Q: The target is the Transposase IS111A/IS1328/IS1533 N-terminal domain-containing protein from Acaryochloris.

Target sequence: MKRRQVIVPKEIALNSSLRQQSYEGKNLFIGIDGHKYTYSVAVVMEGGLVKKWQTLVDPVKLAHQLTAYFPKALLHSVYEAGFSGFILHRQLTNVGIANQVVNAASIETTV

Starting minibinder: QREEERAVRLFRAVLRALILAVLWRRSGDGPFTLEDLRRELHRALRRIRRNFPVDPPIIRRLARAFLRRLERVYRQ

Structure prediction before any mutation:
């Protein structure tokens, strides 16, 4: 009567087939290093680096990329003011990402 | 060709993400300390160093500089 134990690997196999992890309900922390023509992006969760990439500057596209890569995750982002202006902040918040803009110069209100 | 420059920019993005994660976690645990941030950065550096073809002293210097900047902005 132990055939049920062999079938339990179905759940193990399901975990294997879901190697591309679901981050639903997880807190993901997104760092964005913006430059003139490119964003460098890194996503971290408790436990380590989840993903890193570079993409051409496009605030709307980046915001949608983040929600597409991490559906139903709780997204928190941060970038330093400079080449990346207020438009990126607006687009990130428009898709429900809790974004912060950080900079030593932000104390002086450069935006 | 600036593979090192690209790796440095990606590392900066990781640093920002890590600092945000620490600040978020500490918001319910009481006052944030510099030692807490340094500890989390050291842990993160060990985990991600192999993902960046950048000399470790450069990585450490960037992390320290970013930590000093954050301390100036958020503790002063």
């Amino acid at each position: 009567m132990k055939r049920r134990q062999v079938i339990v690997p179905k759940e193990i196999a399901l975990n294997s087939s879901l190697r591309q992890q679901s981050y639903e309900g997880k807190n993901l922390f997104i760092g964005i290093d913006g430059h003139k023509y490119t964003y460098s992006v890194a996503v971290v969760m408790e436990g380590g680096l989840v993903k890193k990439w570079q993409t051409l500057v496009d605030p709307v596209k980046l915001a949608h990329q983040l929600t597409a890569y991490f559906p139903k995750a709780l997204l928190h982002s941060v970038y330093e003011a400079g080449f990346s202006g207020f438009i990126l902040h607006r687009q990130l918040t428009n898709v429900g990402i809790a974004n912060q803009v950080v900079n030593a110069a932000s104390i002086e209100t450069t935006v | 060709q600036r593979e090192e420059e690209r790796a440095v920019r990606l590392f900066r993005a990781v640093l920002r993400a890590l600092i945000l994660a620490v600040l978020w976690r500490r918001s319910g645990d009481g006052p944030f300390t510099l030692e807490d941030l340094r500890r989390e950065l050291h842990r993160a550096l060990r985990r991600i160093r192999r993902n960046f073809p950048v000399d470790p002293p450069i990585i450490r210097r960037l992390a320290r500089a970013f930590l000093r900047r954050l301390e100036r902005v958020y503790r002063q």

A: All structures and binding outcomes here are predictions, with no measurements behind them.

Q: What comes of changing the binder's A to M at position 21 and W to Y at position 24?

A: Both sit in helix 1, with A21 against target F29 and W24 against target N27, F29 and H76. Computed binding goes up, making this variant the incumbent. Y24 keeps those partners, M21 adds target M45, and binder R25 gains a salt bridge to target E46. Methionine may fill space that alanine leaves empty, though neither mutation is isolated.

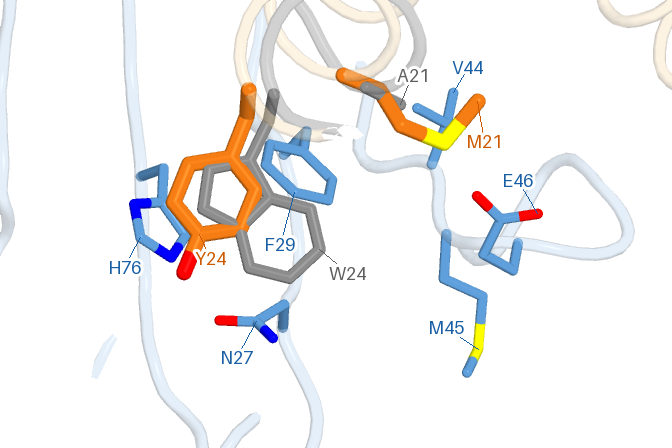
A to M at position 21 and W to Y at position 24, old side chains gray and new orange, with target N27, F29, M45 and H76 in blue. Only one of the repeated predictions is pictured each time, with dashes for its possible hydrogen bonds; the text goes by what most predictions agree on, which may be fewer bonds.

Q: And E to L at position 3, with Y to W at position 24?

A: E3, early in helix 1, has no lasting partner; Y24 touches target N27, F29 and H76. The variant ranks about level, so the incumbent stays. L3 remains unengaged and W24 covers the same patch, suggesting either aromatic ring serves.

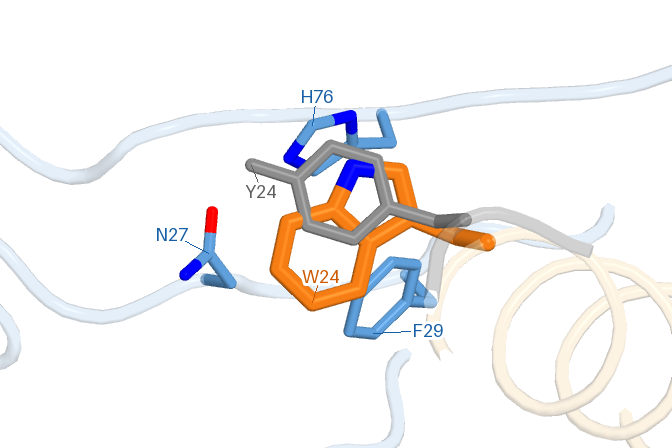
Y to W at position 24, beside target N27, F29 and H76.

Q: What about L to Y at position 20 and R to H at position 25?

A: In helix 1, L20 nestles against target F29, H76, S77 and V78, while R25 pairs with target E46. Computed binding is essentially unchanged, and neither mutation is kept. Y20 adds target Q100, and H25 trades the salt bridge for target F29, so gains and losses may cancel.

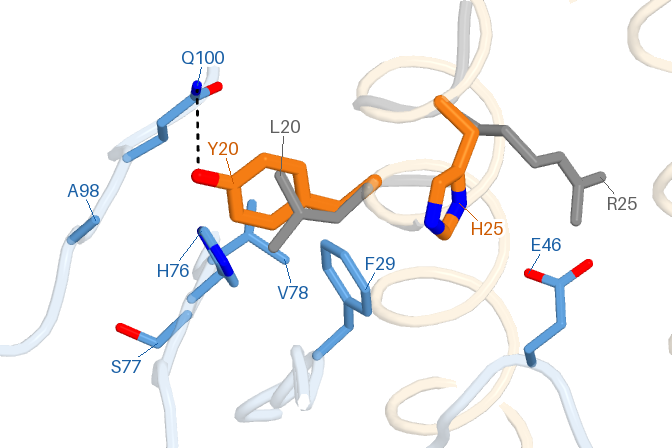
L to Y at position 20 and R to H at position 25, near target F29, E46 and Q100.

Q: How do D to R at position 36 and E to M at position 40 fare?

A: Neither helix 2 acid steadily touches the target. The variant scores above the incumbent and replaces it. Both new side chains meet target E46, R36 through a salt bridge. Removing negative charges near a glutamate plausibly helps, but each mutation's share is unknown.

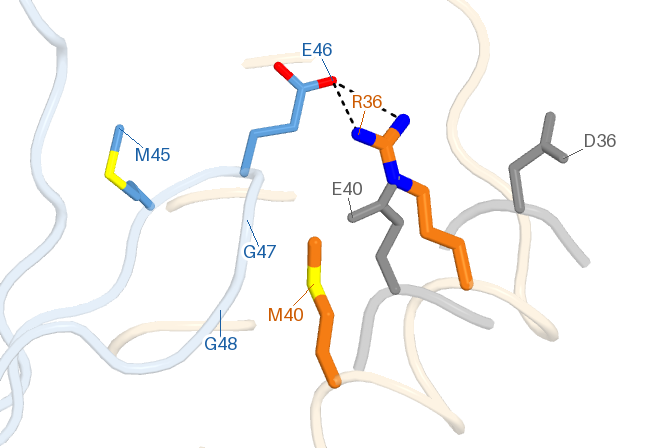
D to R at position 36 and E to M at position 40 near target E46, with the old binder overlaid on the new pose.

Q: What of L to I at position 15 and R to F at position 16?

A: In helix 1, L15 touches target I107, and R16 forms salt bridges with target D33 and E80. The calculation strongly disfavors the variant. I15 loses its contact, and F16 lies against target I32 and both acids, where an uncharged ring probably suits poorly.

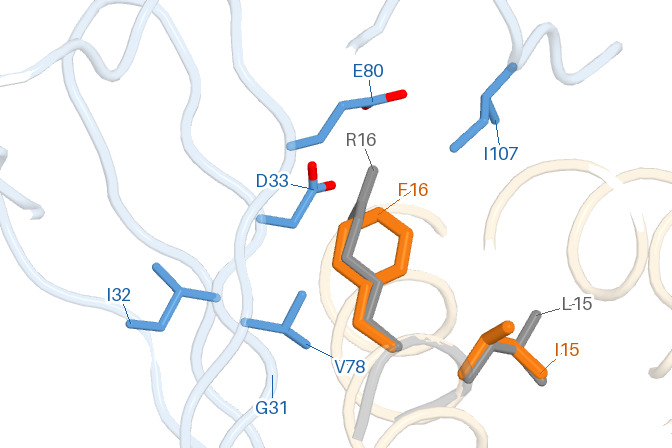
L to I at position 15 and R to F at position 16, near target D33, E80 and I107.

Q: And R to M at position 16, with R to H at position 36?

A: R16 pairs with target D33 and E80, R36 with target E46. Computed binding goes down sharply. M16 touches both acids without balancing their charge, and H36 disengages. Lost charge pairing is the likely cost, even though binder R12 now bridges to target D33 and E80.

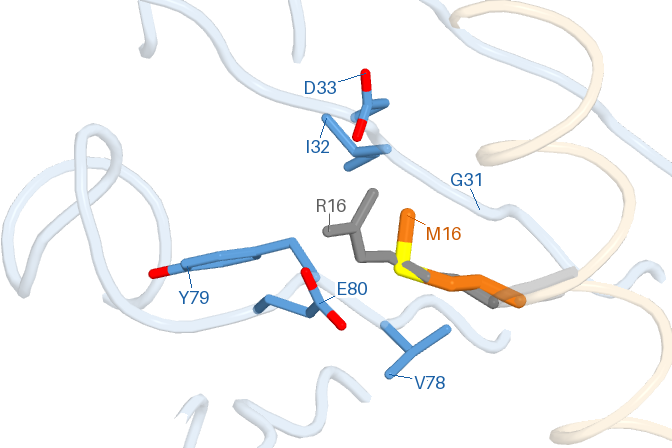
R to M at position 16, beside target D33 and E80.

Q: What happens with L to F at position 20 and L to Q at position 62?

A: L20 occupies the patch around target F29 and V78; L62, in helix 3, rests on target E108. This variant ranks far lower. F20 adds target Q100, but Q62 has no steady partner and binder Y24 loses target N27. Either mutation could be responsible.

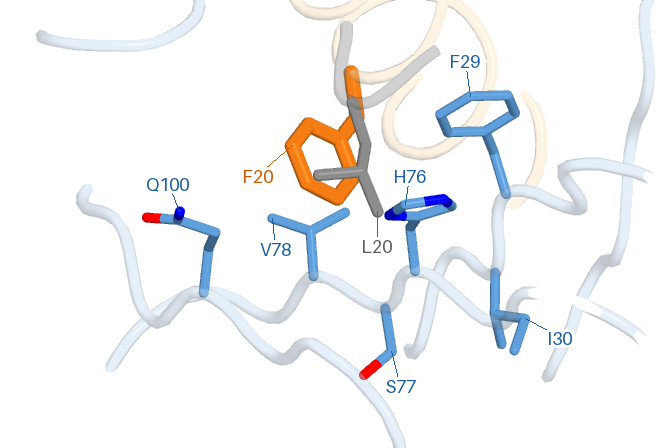
L to F at position 20, among target F29, H76, V78 and Q100.

Q: How about A to S at position 17 and M to K at position 21?

A: A17, in helix 1, sits against target I30 and V44, and M21 against target F29, V44 and M45. The variant scores far below the incumbent and cannot be placed reliably on the target. Polar side chains presumably suit this hydrophobic surface badly.

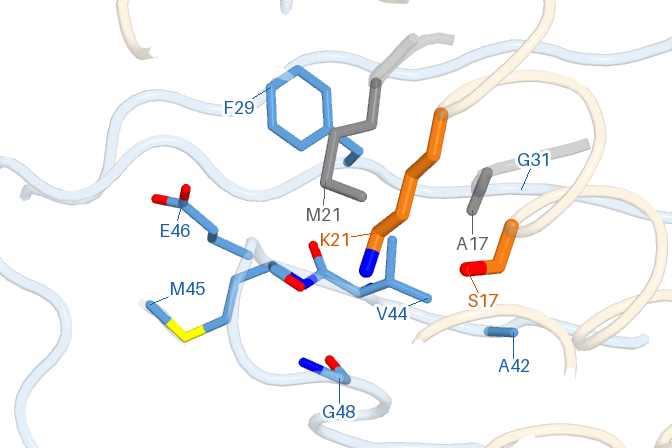
A to S at position 17 and M to K at position 21, overlaid on the incumbent's pose near target F29, V44 and M45.

Q: And L to I at position 20, with L to F at position 62?

A: L20 contacts target F29, H76, S77 and V78, and L62 contacts target E108. Computed binding goes down steeply. I20 keeps the same partners, while F62 loses its own. Variants carrying Q62 and F62 both fare badly, hinting that the leucine matters, but both also alter position 20.

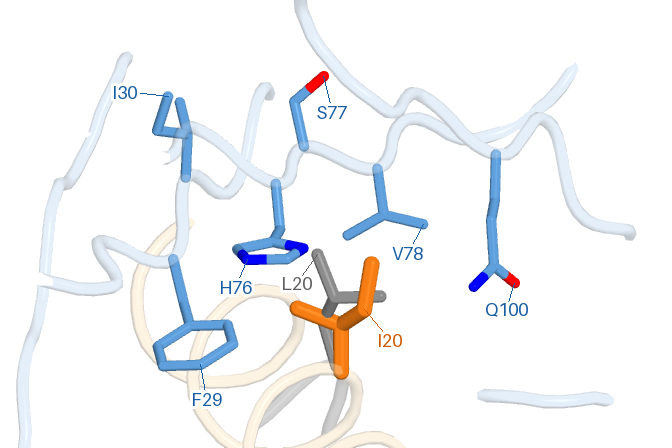
L to I at position 20, among target F29, H76, S77 and V78.

Q: What do Y to A at position 24 and R to G at position 69 do?

A: Y24 hydrogen-bonds to target N27 and leans on target F29 and H76; R69, in helix 3, only grazes target A105 and S106. The variant ranks lower. A24 retains just target F29, and G69 has no steady contact. Lost ring packing or a helix loosened by glycine could explain it.

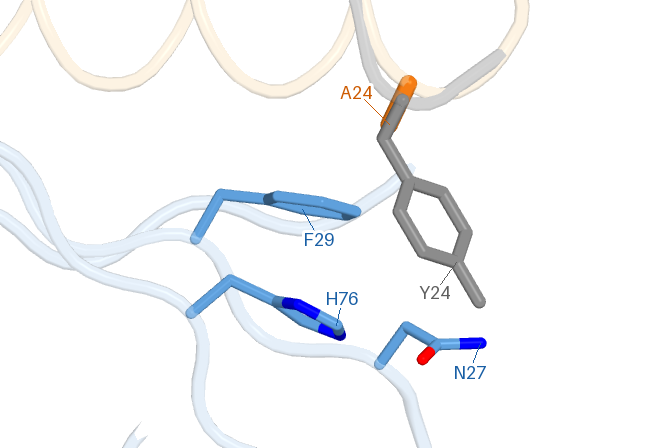
Y to A at position 24, beside target N27, F29 and H76.

Q: What about R to Q at both positions 16 and 61?

A: R16 pairs with target D33 and E80, and R61, in helix 3, touches target V111. The variant is heavily disfavored by the calculation. Q16 merely brushes target G31, V78 and E80, and Q61 disengages. Polarity without charge may be insufficient at position 16, although that mutation is not isolated.

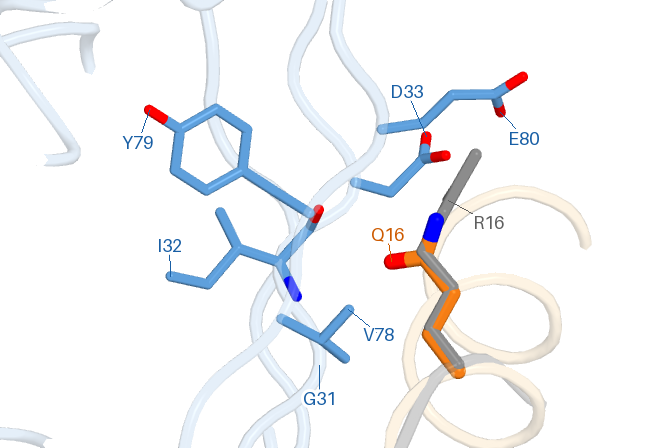
R to Q at position 16, near target G31, D33, V78 and E80.

Q: And Y to R at position 24, with R to A at position 61?

A: Y24 covers target N27, F29 and H76, while R61 meets target V111. This variant ranks far lower, with no dependable bound arrangement, so there are no new contacts to explain why.

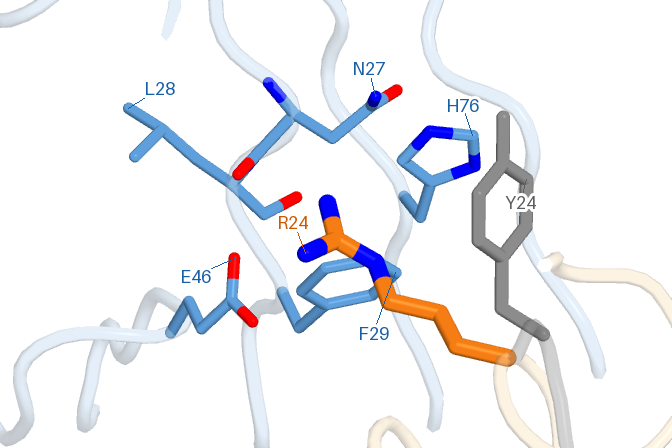
Y to R at position 24, overlaid on the incumbent's pose near target N27, F29 and H76.

Q: How does L to M at position 18 fare?

A: L18, in helix 1, rests against target V44. The mutation is favored by the calculation and joins the incumbent. M18 touches the same valine, and binder R69 gains a hydrogen bond to the backbone of target S106. Flexible methionine may fit more comfortably, though the contacts do not settle the reason.

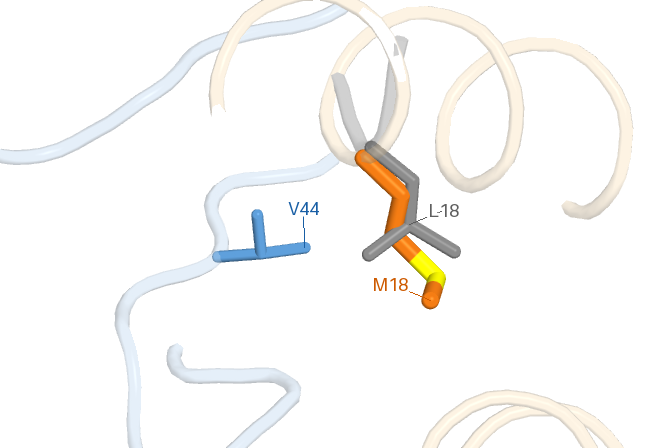
L to M at position 18, beside target V44.

Q: What of M to K at position 21 and R to L at position 36?

A: M21 lies on target F29, V44 and M45; R36 now hydrogen-bonds to the backbone of target E46. The variant scores far below the incumbent. K21 still touches target F29 and V44 and hydrogen-bonds to the backbone of target M45, while L36 disengages. Placing a charge on a greasy patch may cost more than that bond repays.

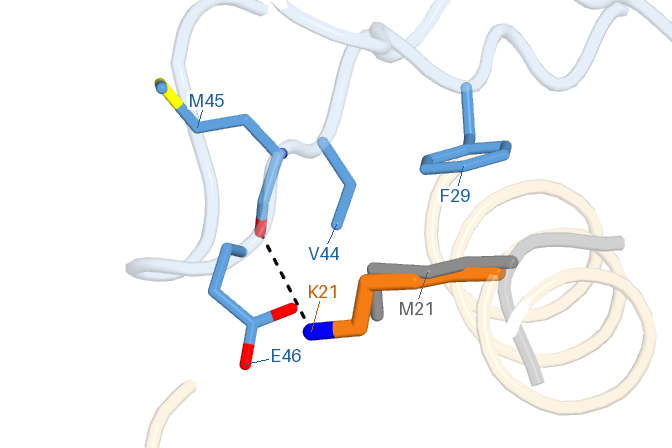
M to K at position 21, beside target F29, V44 and M45.

Q: How about A to I at position 13 and M to F at position 21?

A: A13, in helix 1, sits against target V41 and A42, and M21 against target F29, V44 and M45. The variant ranks far lower and has no reliable placement on the target. Bulkier side chains may push the helix off the target's strands, though either mutation could be the cause.

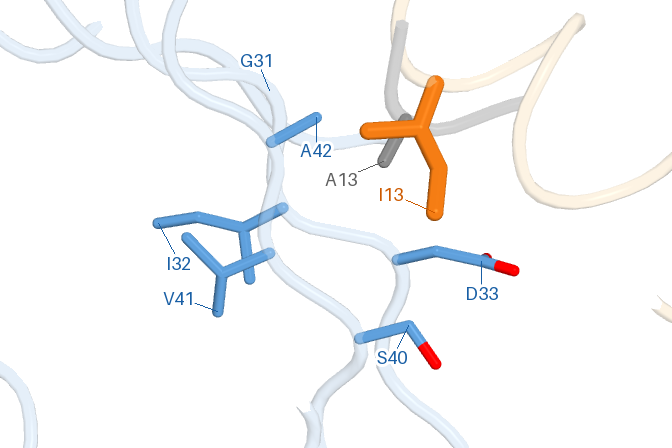
A to I at position 13, near target S40, V41 and A42.

Q: And M to K at position 21, with R to K at position 36?

A: Again M21 starts on the hydrophobic patch and R36 at target E46. Computed binding goes down sharply, and the binder shifts. K21 touches target F29 and V44 and bonds to the backbone of target M45, while K36 finds no steady partner. Keeping a positive charge at 36 brings no rescue, which suggests trouble with K21, a need for arginine's reach, or both.

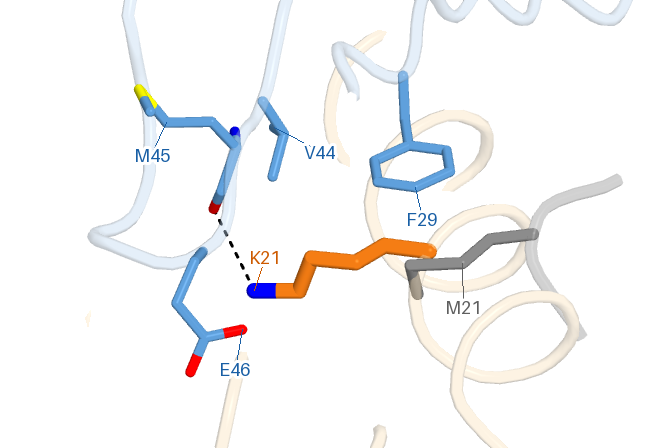
M to K at position 21, near target F29, V44, M45 and E46.

Q: Which design ranks highest overall?

A: The incumbent, which ranks far above the start and has a confidently predicted interface. It carries L to M at position 18, A to M at 21, W to Y at 24, D to R at 36 and E to M at 40.

Final sequence: QREEERAVRLFRAVLRAMILMVLYRRSGDGPFTLERLRRMLHRALRRIRRNFPVDPPIIRRLARAFLRRLERVYRQ

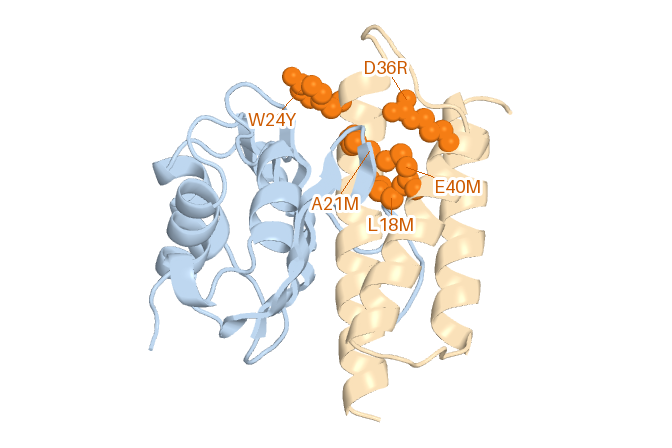
The whole final complex, target pale blue and binder pale orange, with side chains that differ from the start as orange spheres.

Q: What does this target want from a binder?

A: The predictions favor helix 1 lying along the target's strands, with small residues at 13 and 17 and methionines at 18 and 21 near target V44. Leucine fits at 20, where tyrosine may be tolerated, and an aromatic ring suits 24, beside target F29 and H76. Arginine appears preferred at 16, facing target D33 and E80, while arginine at 36 with methionine at 40 ranks above two acids near target E46.

Since most mutations come in pairs, the cautions are inferences: avoid uncharged residues at 16, bulk at 13, polar or charged side chains at 17 and 21, and losing the ring at 24. Helix 3's R61 and L62 may also be worth keeping.